The target is a glycosyl hydrolase from Alphaproteobacteria, possibly a single domain of it.

Target sequence: MPLPEDETINALVSAASLPTRLYAALPSGIWESQDAGVVWSQRSSASALAVAVHPTNADHVVAVTGNGLFESRDGGANWTALARA

Starting nanobody, numbered sequentially along the chain: QVQLVESGGGLVQAGGSLRLSCAVSGRLYSKDVMGWFRQAPGKEREFVATIIVSTGTTLYADSVKGRFTISRDTAKNMVFLQMNSLKIEDTALYYCAVIAFIPLPGTGKYRYYRYWGQGTQVTVSS

The predicted pose of the binder on its target:
């Protein structure tokens, strides 16, 4: 699916090790693309302000959300709290 | 404000080749992606091939790998799809597309837009 076009992208990052992998932080959550932004999947519904991806592991992601700081090691399929808000 | 005009479609025999062209007008940004999609009758539009503006990194659908090649002429702001070893199942309306991430100046934030051409028909006969 596309990203929501009525939202501002708060952060947009690509994985250095896999430049076709993108993560976007939006008010609607964390969104992930495996094809450089052609198709997107929503990986978290928590309103997101920032996202970062590990330089050598495209599945290792940290997100700043309204619910706190979260880590994923599987490309956003599962999230573990590092710090709750 | 991106406009896209496709050309180069037509009727071709299976096993043949065809080259599609897309003229792109408007401003492109470094995170933008250019590419080709296709839609066969009764099917949803599907991804074919893309190229990232800033890096030139290409990505292909599995169904076209090894047969199709996307390329770009940055001086003329054009994108191409070379289609070789064409099959009957490649018959579709082929769209040029831009997936745009437009920066909001001074903020580090973006707006997301998708731009489509009108399409060019490719028909592969046996």
């Amino acid at each position: 699916m596309p990203l929501p076009e009525d939202e501002t992208i708060n952060a947009l990052v690509s994985a250095a090790s896999l430049p076709t992998r993108l993560y976007a932080a939006l008010p609607s959550g964390i969104w992930e693309s495996q094809d450089a932004g052609v198709v997107w999947s929503q990986r978290s519904s928590a309103s997101a302000l920032a996202v970062a991806v590990h330089p050598t592991n495209a599945d290792h992601v940290v997100a700043v959300t309204g619910n706190g700081l979260f880590e994923s090691r599987d490309g956003g399929a599962n999230w573990t709290a590092l710090a709750r808000a | 404000q991106v406009q896209l005009v496709e050309s180069g479609g037509g009727l071709v025999q299976a096993g043949g080749s065809l080259r599609l062209s897309c003229a792109v007008s408007g401003r492109l940004y470094s995170k933008d992606v250019m590419g080709w999609f296709r839609q066969a009758p009764g099917k949803e539009r599907e991804f074919v091939a893309t190229i990232i503006v800033s890096t030139g990194t290409t990505l292909y659908a599995d169904s076209v790998k090894g047969r199709f090649t996307i390329s770009r002429d940055t001086a003329k702001n054009m994108v191409f799809l070379q289609m070789n070893s064409l099959k009957i199942e490649d018959t579709a309306l082929y769209y040029c597309a831009v997936i745009a991430f437009i920066p909001l100046p001074g903020t580090g934030k973006y707006r997301y837009y998708r731009y489509w051409g009108q399409g060019t028909q490719v028909t592969v006969s046996s």

All structures and binding effects here are computed, and none has been tested by experiment.

Round 1 applies R111K+R114I to the binder, and predicted binding falls sharply. In the starting CDR3, R111 hydrogen-bonds to target T8 and the E5 backbone, while R114 lies against target P2 and forms a salt bridge with E5. Lysine offers fewer hydrogen-bond donors and isoleucine has no charge, but the variant cannot be placed reliably, so neither explanation can be checked.

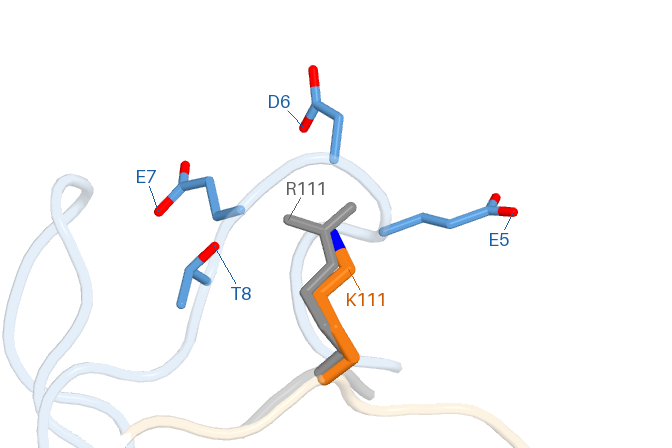
Binder swap R111K near target E5, D6, E7 and T8, with the old side chain gray, the new one orange and target residues blue. Each close-up shows one of several predicted models, with close polar atoms joined by dashes; the discussion ignores those that don't recur across predictions.

In round 2, variant V33T+K109R is predicted to enhance affinity and becomes the parent. T33 in CDR1 keeps valine's contact with target A36. R109 in CDR3 still rests on target T8 and N10, though without lysine's hydrogen bond to N10. Binder I52 gains contacts with target P19 and T20, and binder I99 with G37, so the benefit may come from a closer fit elsewhere.

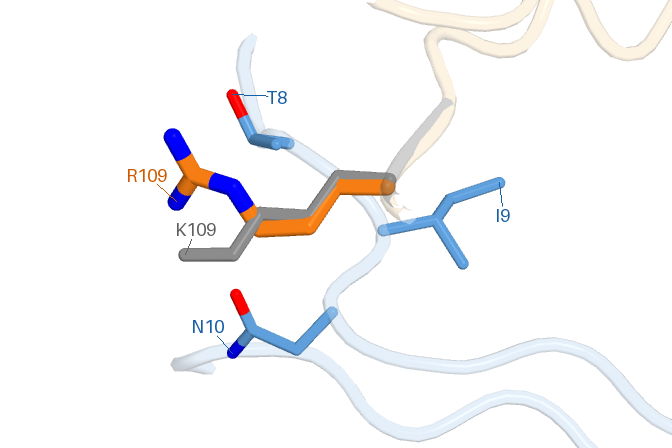
Binder swap K109R beside target T8, I9 and N10.

Round 3 tests I99R+R111K on the target: a large predicted impairment. The swaps put a long, charged side chain where CDR3 residue I99 meets target G37, and replace the arginine that bonds to the target's E5 and E7 backbone. No reliable complex emerges. R111K is common to this round and the first, which makes it a suspect without isolating it.

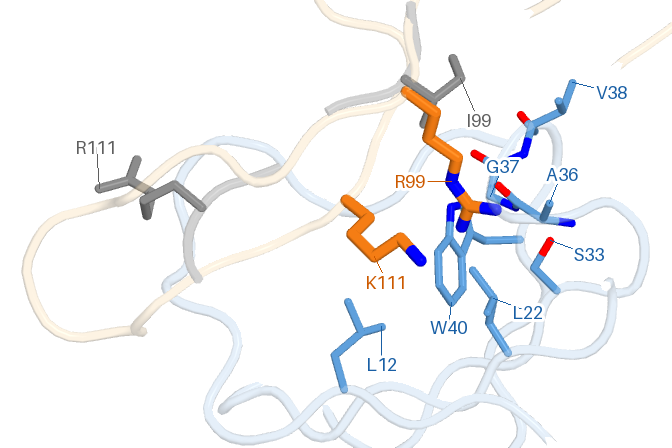
Binder swaps I99R+R111K overlaid on the parent's pose, with target residues including A36, G37, V38 and W40.

With Y113R+R114E in round 4, binding is expected to go down. In CDR3, R113 hydrogen-bonds to the backbone of target E5, which tyrosine only grazed. E114 bonds to E5 through its own backbone, but gives up the salt bridge and P2 contact and brings two negative charges close together. Binder Y112 also loses its bond to the target G37 backbone. These costs plausibly outweigh the gain.

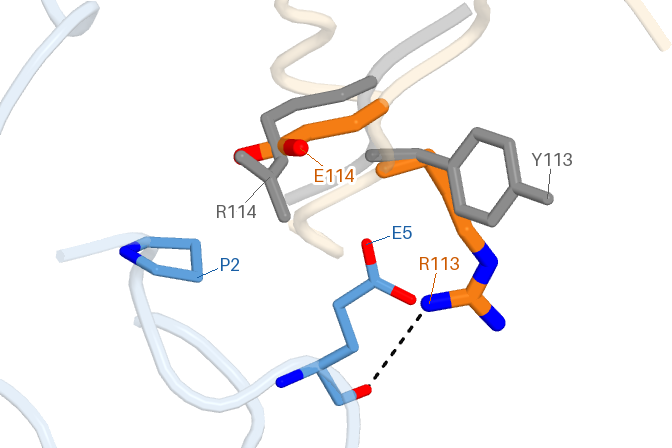
Binder swaps Y113R+R114E near target P2 and E5.

Round 5's variant, G108L+R114K, is modeled as strongly affinity-lowering. G108 in CDR3 only brushes target N10, and leucine adds bulk there. Lysine keeps the charge at 114 but may not reproduce arginine's fit against target P2 and E5. With no dependable model of the complex, the cause stays open.

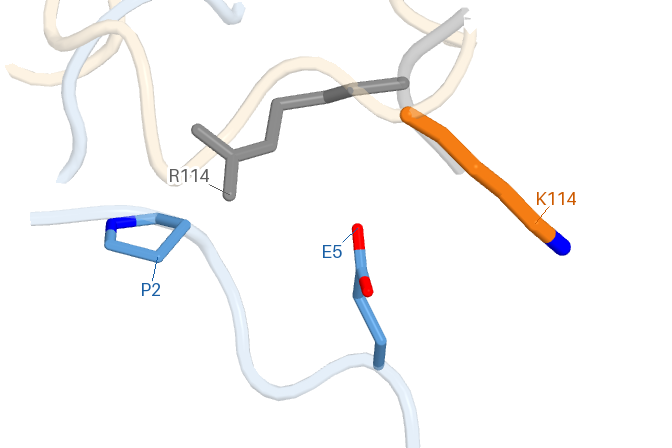
Binder swap R114K overlaid on the parent's pose, near target P2 and E5.

F101M+Y110L in round 6 is a probable severe impairment, with no trustworthy binding position. In the parent's CDR3, F101 covers target I9, L12, L22 and W40, while Y110 lies on I9 and L12 and pairs backbone to backbone with I9. Both replacements are hydrophobic, which suggests that this patch needs the breadth of at least one of the rings.

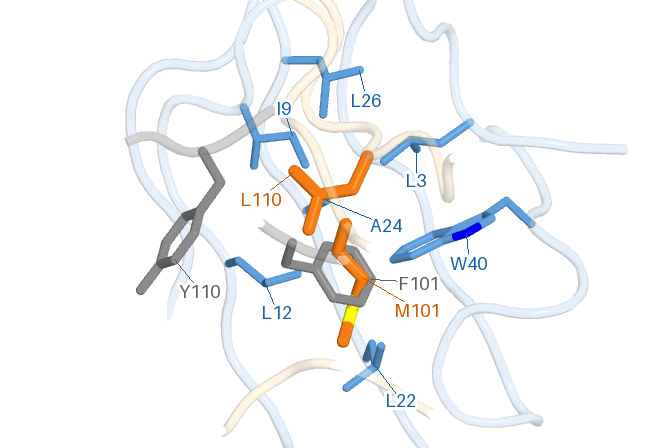
Binder swaps F101M+Y110L overlaid on the parent's pose, with target residues including I9, L12, L22 and W40.

If L59P+Y113E is applied, as in round 7, predicted binding drops. Proline shifts the contact of CDR2 position 59 from target D35 to T20, and E113 loses tyrosine's faint contact with target E5. Binder R111 also loses its E5 backbone bond and its packing against T8. An added negative charge near this acidic target loop may disturb CDR3, although proline could contribute.

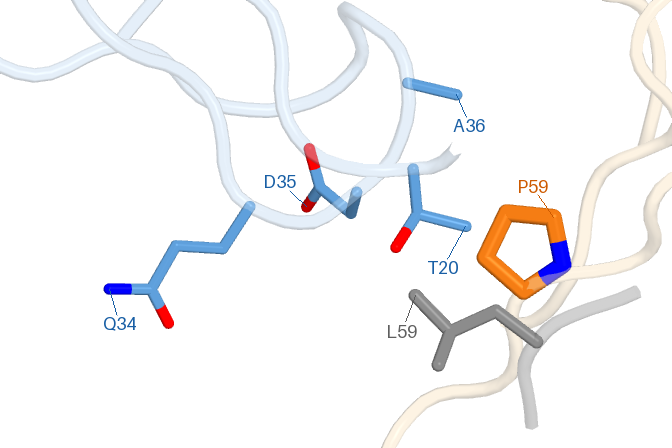
Binder swap L59P among target T20, Q34, D35 and A36.

Variant R109K+R114E, in round 8, is predicted to lower affinity greatly and gives no reliable complex. It returns lysine to the position over target T8 and N10 and reverses the charge that paired with target E5. The starting design accommodates K109, so the reversal is the likelier cause, especially with no R113 here to bond to E5.

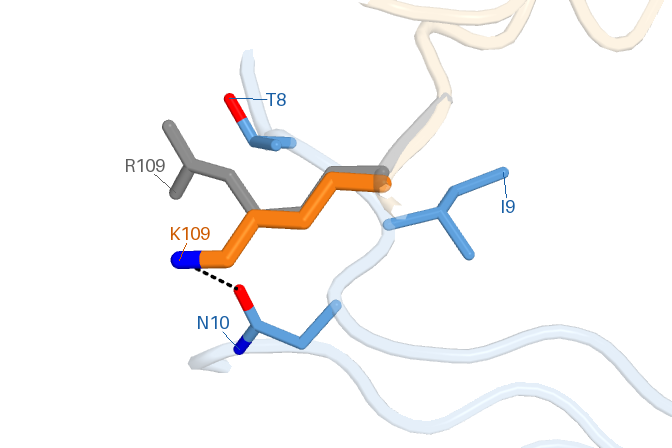
Binder swap R109K beside target T8, I9 and N10.

Round 9 brings L104K+R111D: a probable impairment of binding. K104 in CDR3 settles against target T8, which leucine hardly reached. D111, however, keeps only a marginal T8 contact and neither of arginine's bonds to the E5 and E7 backbone, and binder Y112 loses its G37 bond. Aspartate is short, acidic and unable to donate those bonds, which may explain the decline.

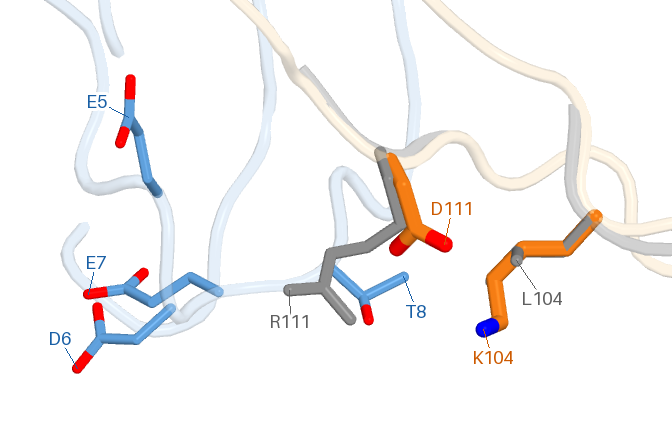
Binder swaps L104K+R111D near target E5, D6, E7 and T8.

When round 10 applies L59F+Y112K, computed binding falls steeply and the binder's position becomes uncertain. Phenylalanine enlarges the side chain against target D35. Lysine replaces a CDR3 tyrosine that spans target P2, L3, E5 and W40 and bonds to the G37 backbone. Losing that broad ring is a plausible cause, though the swaps are not separated.

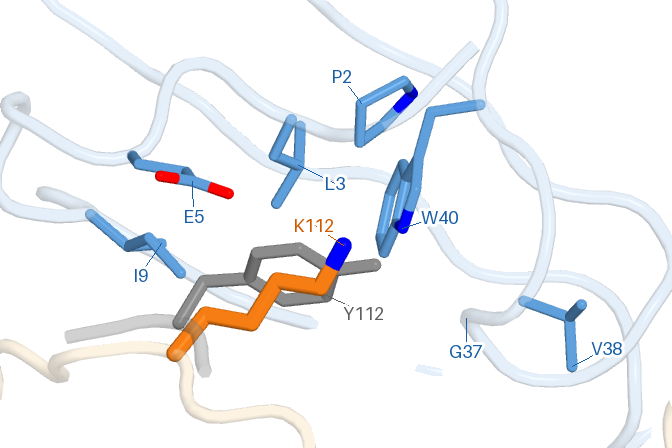
Binder swap Y112K among target P2, L3, E5, I9, G37, V38 and W40.

In round 11, variant I99R+Y113R+R114E is predicted to be strongly affinity-enhancing and becomes the parent. R99 keeps isoleucine's contact with target G37, hydrogen-bonds to its backbone and extends to V38. R113 bonds to the target E5 backbone, and E114 trades the salt bridge and P2 contact for a bond from its own backbone. Binder T50 and F101 gain contacts with V38 and L3, while T33 and I52 loosen from A36 and P19/T20, respectively.

Only I99R distinguishes this variant from that of round 4, so it earns the credit in this background, probably by combining reach with a hydrogen-bond donor. The same swap did not rescue R111K in round 3.

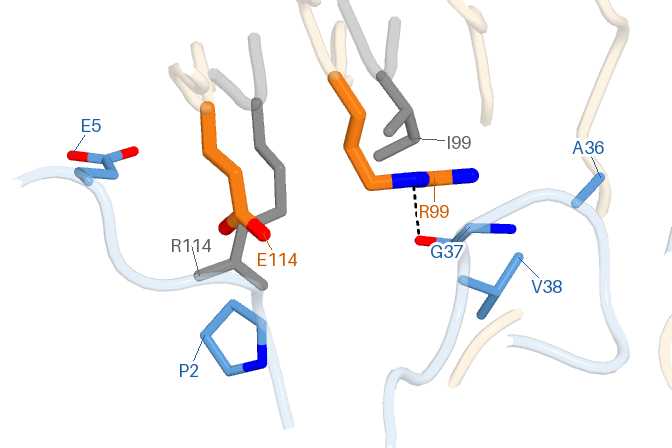
Binder swaps I99R and R114E with target P2, E5, A36, G37 and V38.

Y29F+T33V+R109K in round 12 is a probable setback for binding. CDR1 position 29 stays clear of the target, position 33 still only skims target A36, and K109 matches the parent arginine's contacts with T8 and N10, hydrogen bond included. The contacts do not explain the loss, though it agrees with round 2, whose swaps are undone here.

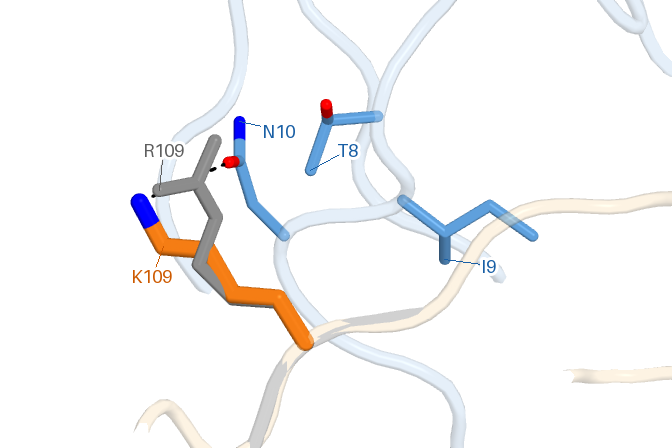
Binder swap R109K next to target T8, I9 and N10.

With R99W+R111H in round 13, binding is expected to weaken. W99 still covers target G37 and V38 but lacks the backbone bond. H111 hydrogen-bonds to target T8 instead of the E5 and E7 backbone. Binder F47 and T50 leave V38, and gains elsewhere, including a T33 bond to the A36 backbone, apparently do not compensate. The rings seem to preserve packing without matching arginine's reach to the backbone.

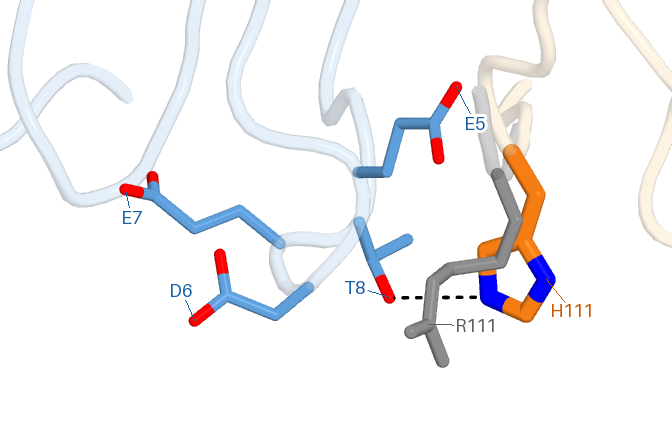
Binder swap R111H near target E5, D6, E7 and T8.

Round 14's variant, T57I+E114R, is modeled as affinity-enhancing and is carried forward. In CDR2, threonine hardly touched target T20, whereas I57 lays a hydrophobic side chain against P19. R114 recovers the P2 contact and E5 salt bridge in place of glutamate's backbone bond. Binder R111 and Y112 gain contacts with E7 and E5, while T50 and F101 lose those with V38 and L3. Either swap could supply the gain.

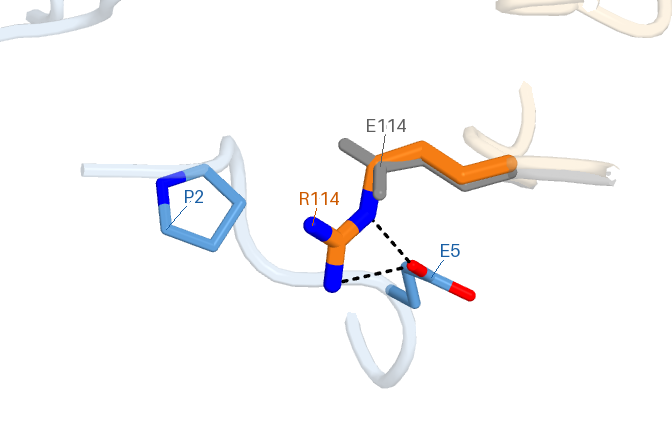
Binder swap E114R near target P2 and E5.

Round 15 tests L59P+R99N+F101Y: a large predicted impairment. P59 withdraws from target T20 and nearly from D35. The shorter N99 scarcely reaches target G37 and V38 and loses the backbone bond. Y101 keeps the ring's contacts and adds bonds to W40 and the G37 backbone, but binder R114 loses its salt bridge and P2 contact. The new bonds appear insufficient to offset these losses, and tyrosine's own effect is unresolved.

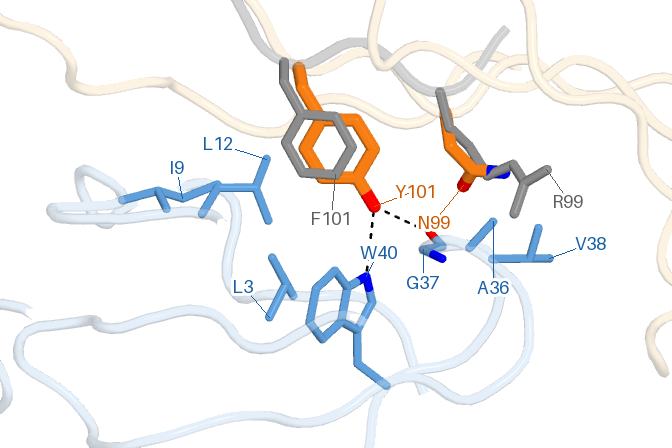
Binder swaps R99N+F101Y with target L3, I9, L12, A36, G37, V38 and W40.

If I52P+G108P is applied, as in round 16, predicted binding stays about level, and the parent is retained. P52 in CDR2 gives up isoleucine's contact with target A36, while P108 brushes N10 as glycine did. Neighboring contacts are traded: binder I57 gains T20 as L59 loses it, and F101 gains L3 but loses W40. These changes may roughly cancel.

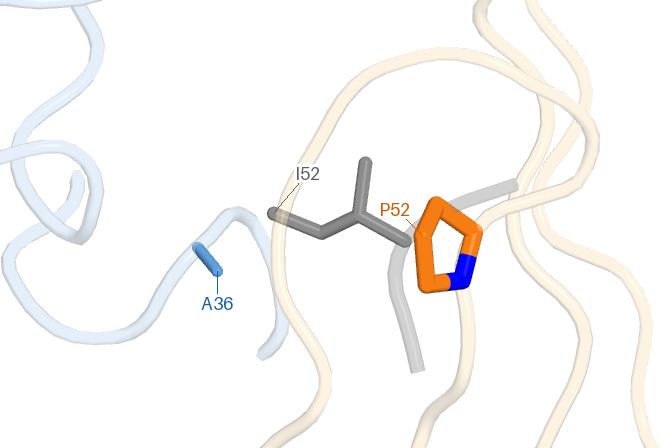
Binder swap I52P beside target A36.

The best design is that of round 14, carrying V33T+T57I+I99R+K109R+Y113R. Its interface is modeled with confidence, and it is predicted to bind far better than the starting nanobody.

Final sequence: QVQLVESGGGLVQAGGSLRLSCAVSGRLYSKDTMGWFRQAPGKEREFVATIIVSTGITLYADSVKGRFTISRDTAKNMVFLQMNSLKIEDTALYYCAVRAFIPLPGTGRYRYRRYWGQGTQVTVSS

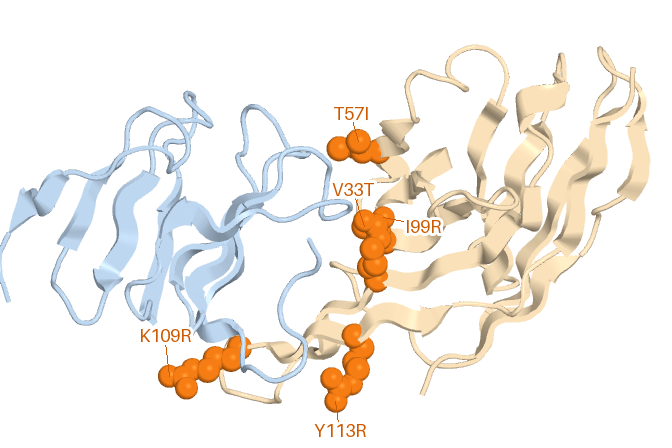
The final complex, with the target pale blue, the binder pale orange and side chains that differ from the start as orange spheres.

The predictions favor an interface carried mainly by CDR3. Long hydrogen-bond donors suit the target's exposed backbone, with binder R99 at G37, R111 at E5 and E7, and R113 at E5. R114 adds a salt bridge to E5, and R109 covers T8 and N10. Aromatic side chains suit the hydrophobic surface, with binder F101 and Y110 over target I9 and L12, F101 also on W40, and Y112 on L3. Framework F37 and F47 hold target V38, while CDR2 I57 and L59 cover P19, T20 and D35.

The predictions argue against replacing R111, even with lysine, shortening R99, removing the CDR3 rings or placing proline at 59. Acidic residues facing the target's E5–E7 loop are generally disfavored, although E114 is tolerated alongside R99 and R113. Because the swaps were made in combination, most of these preferences remain inferences.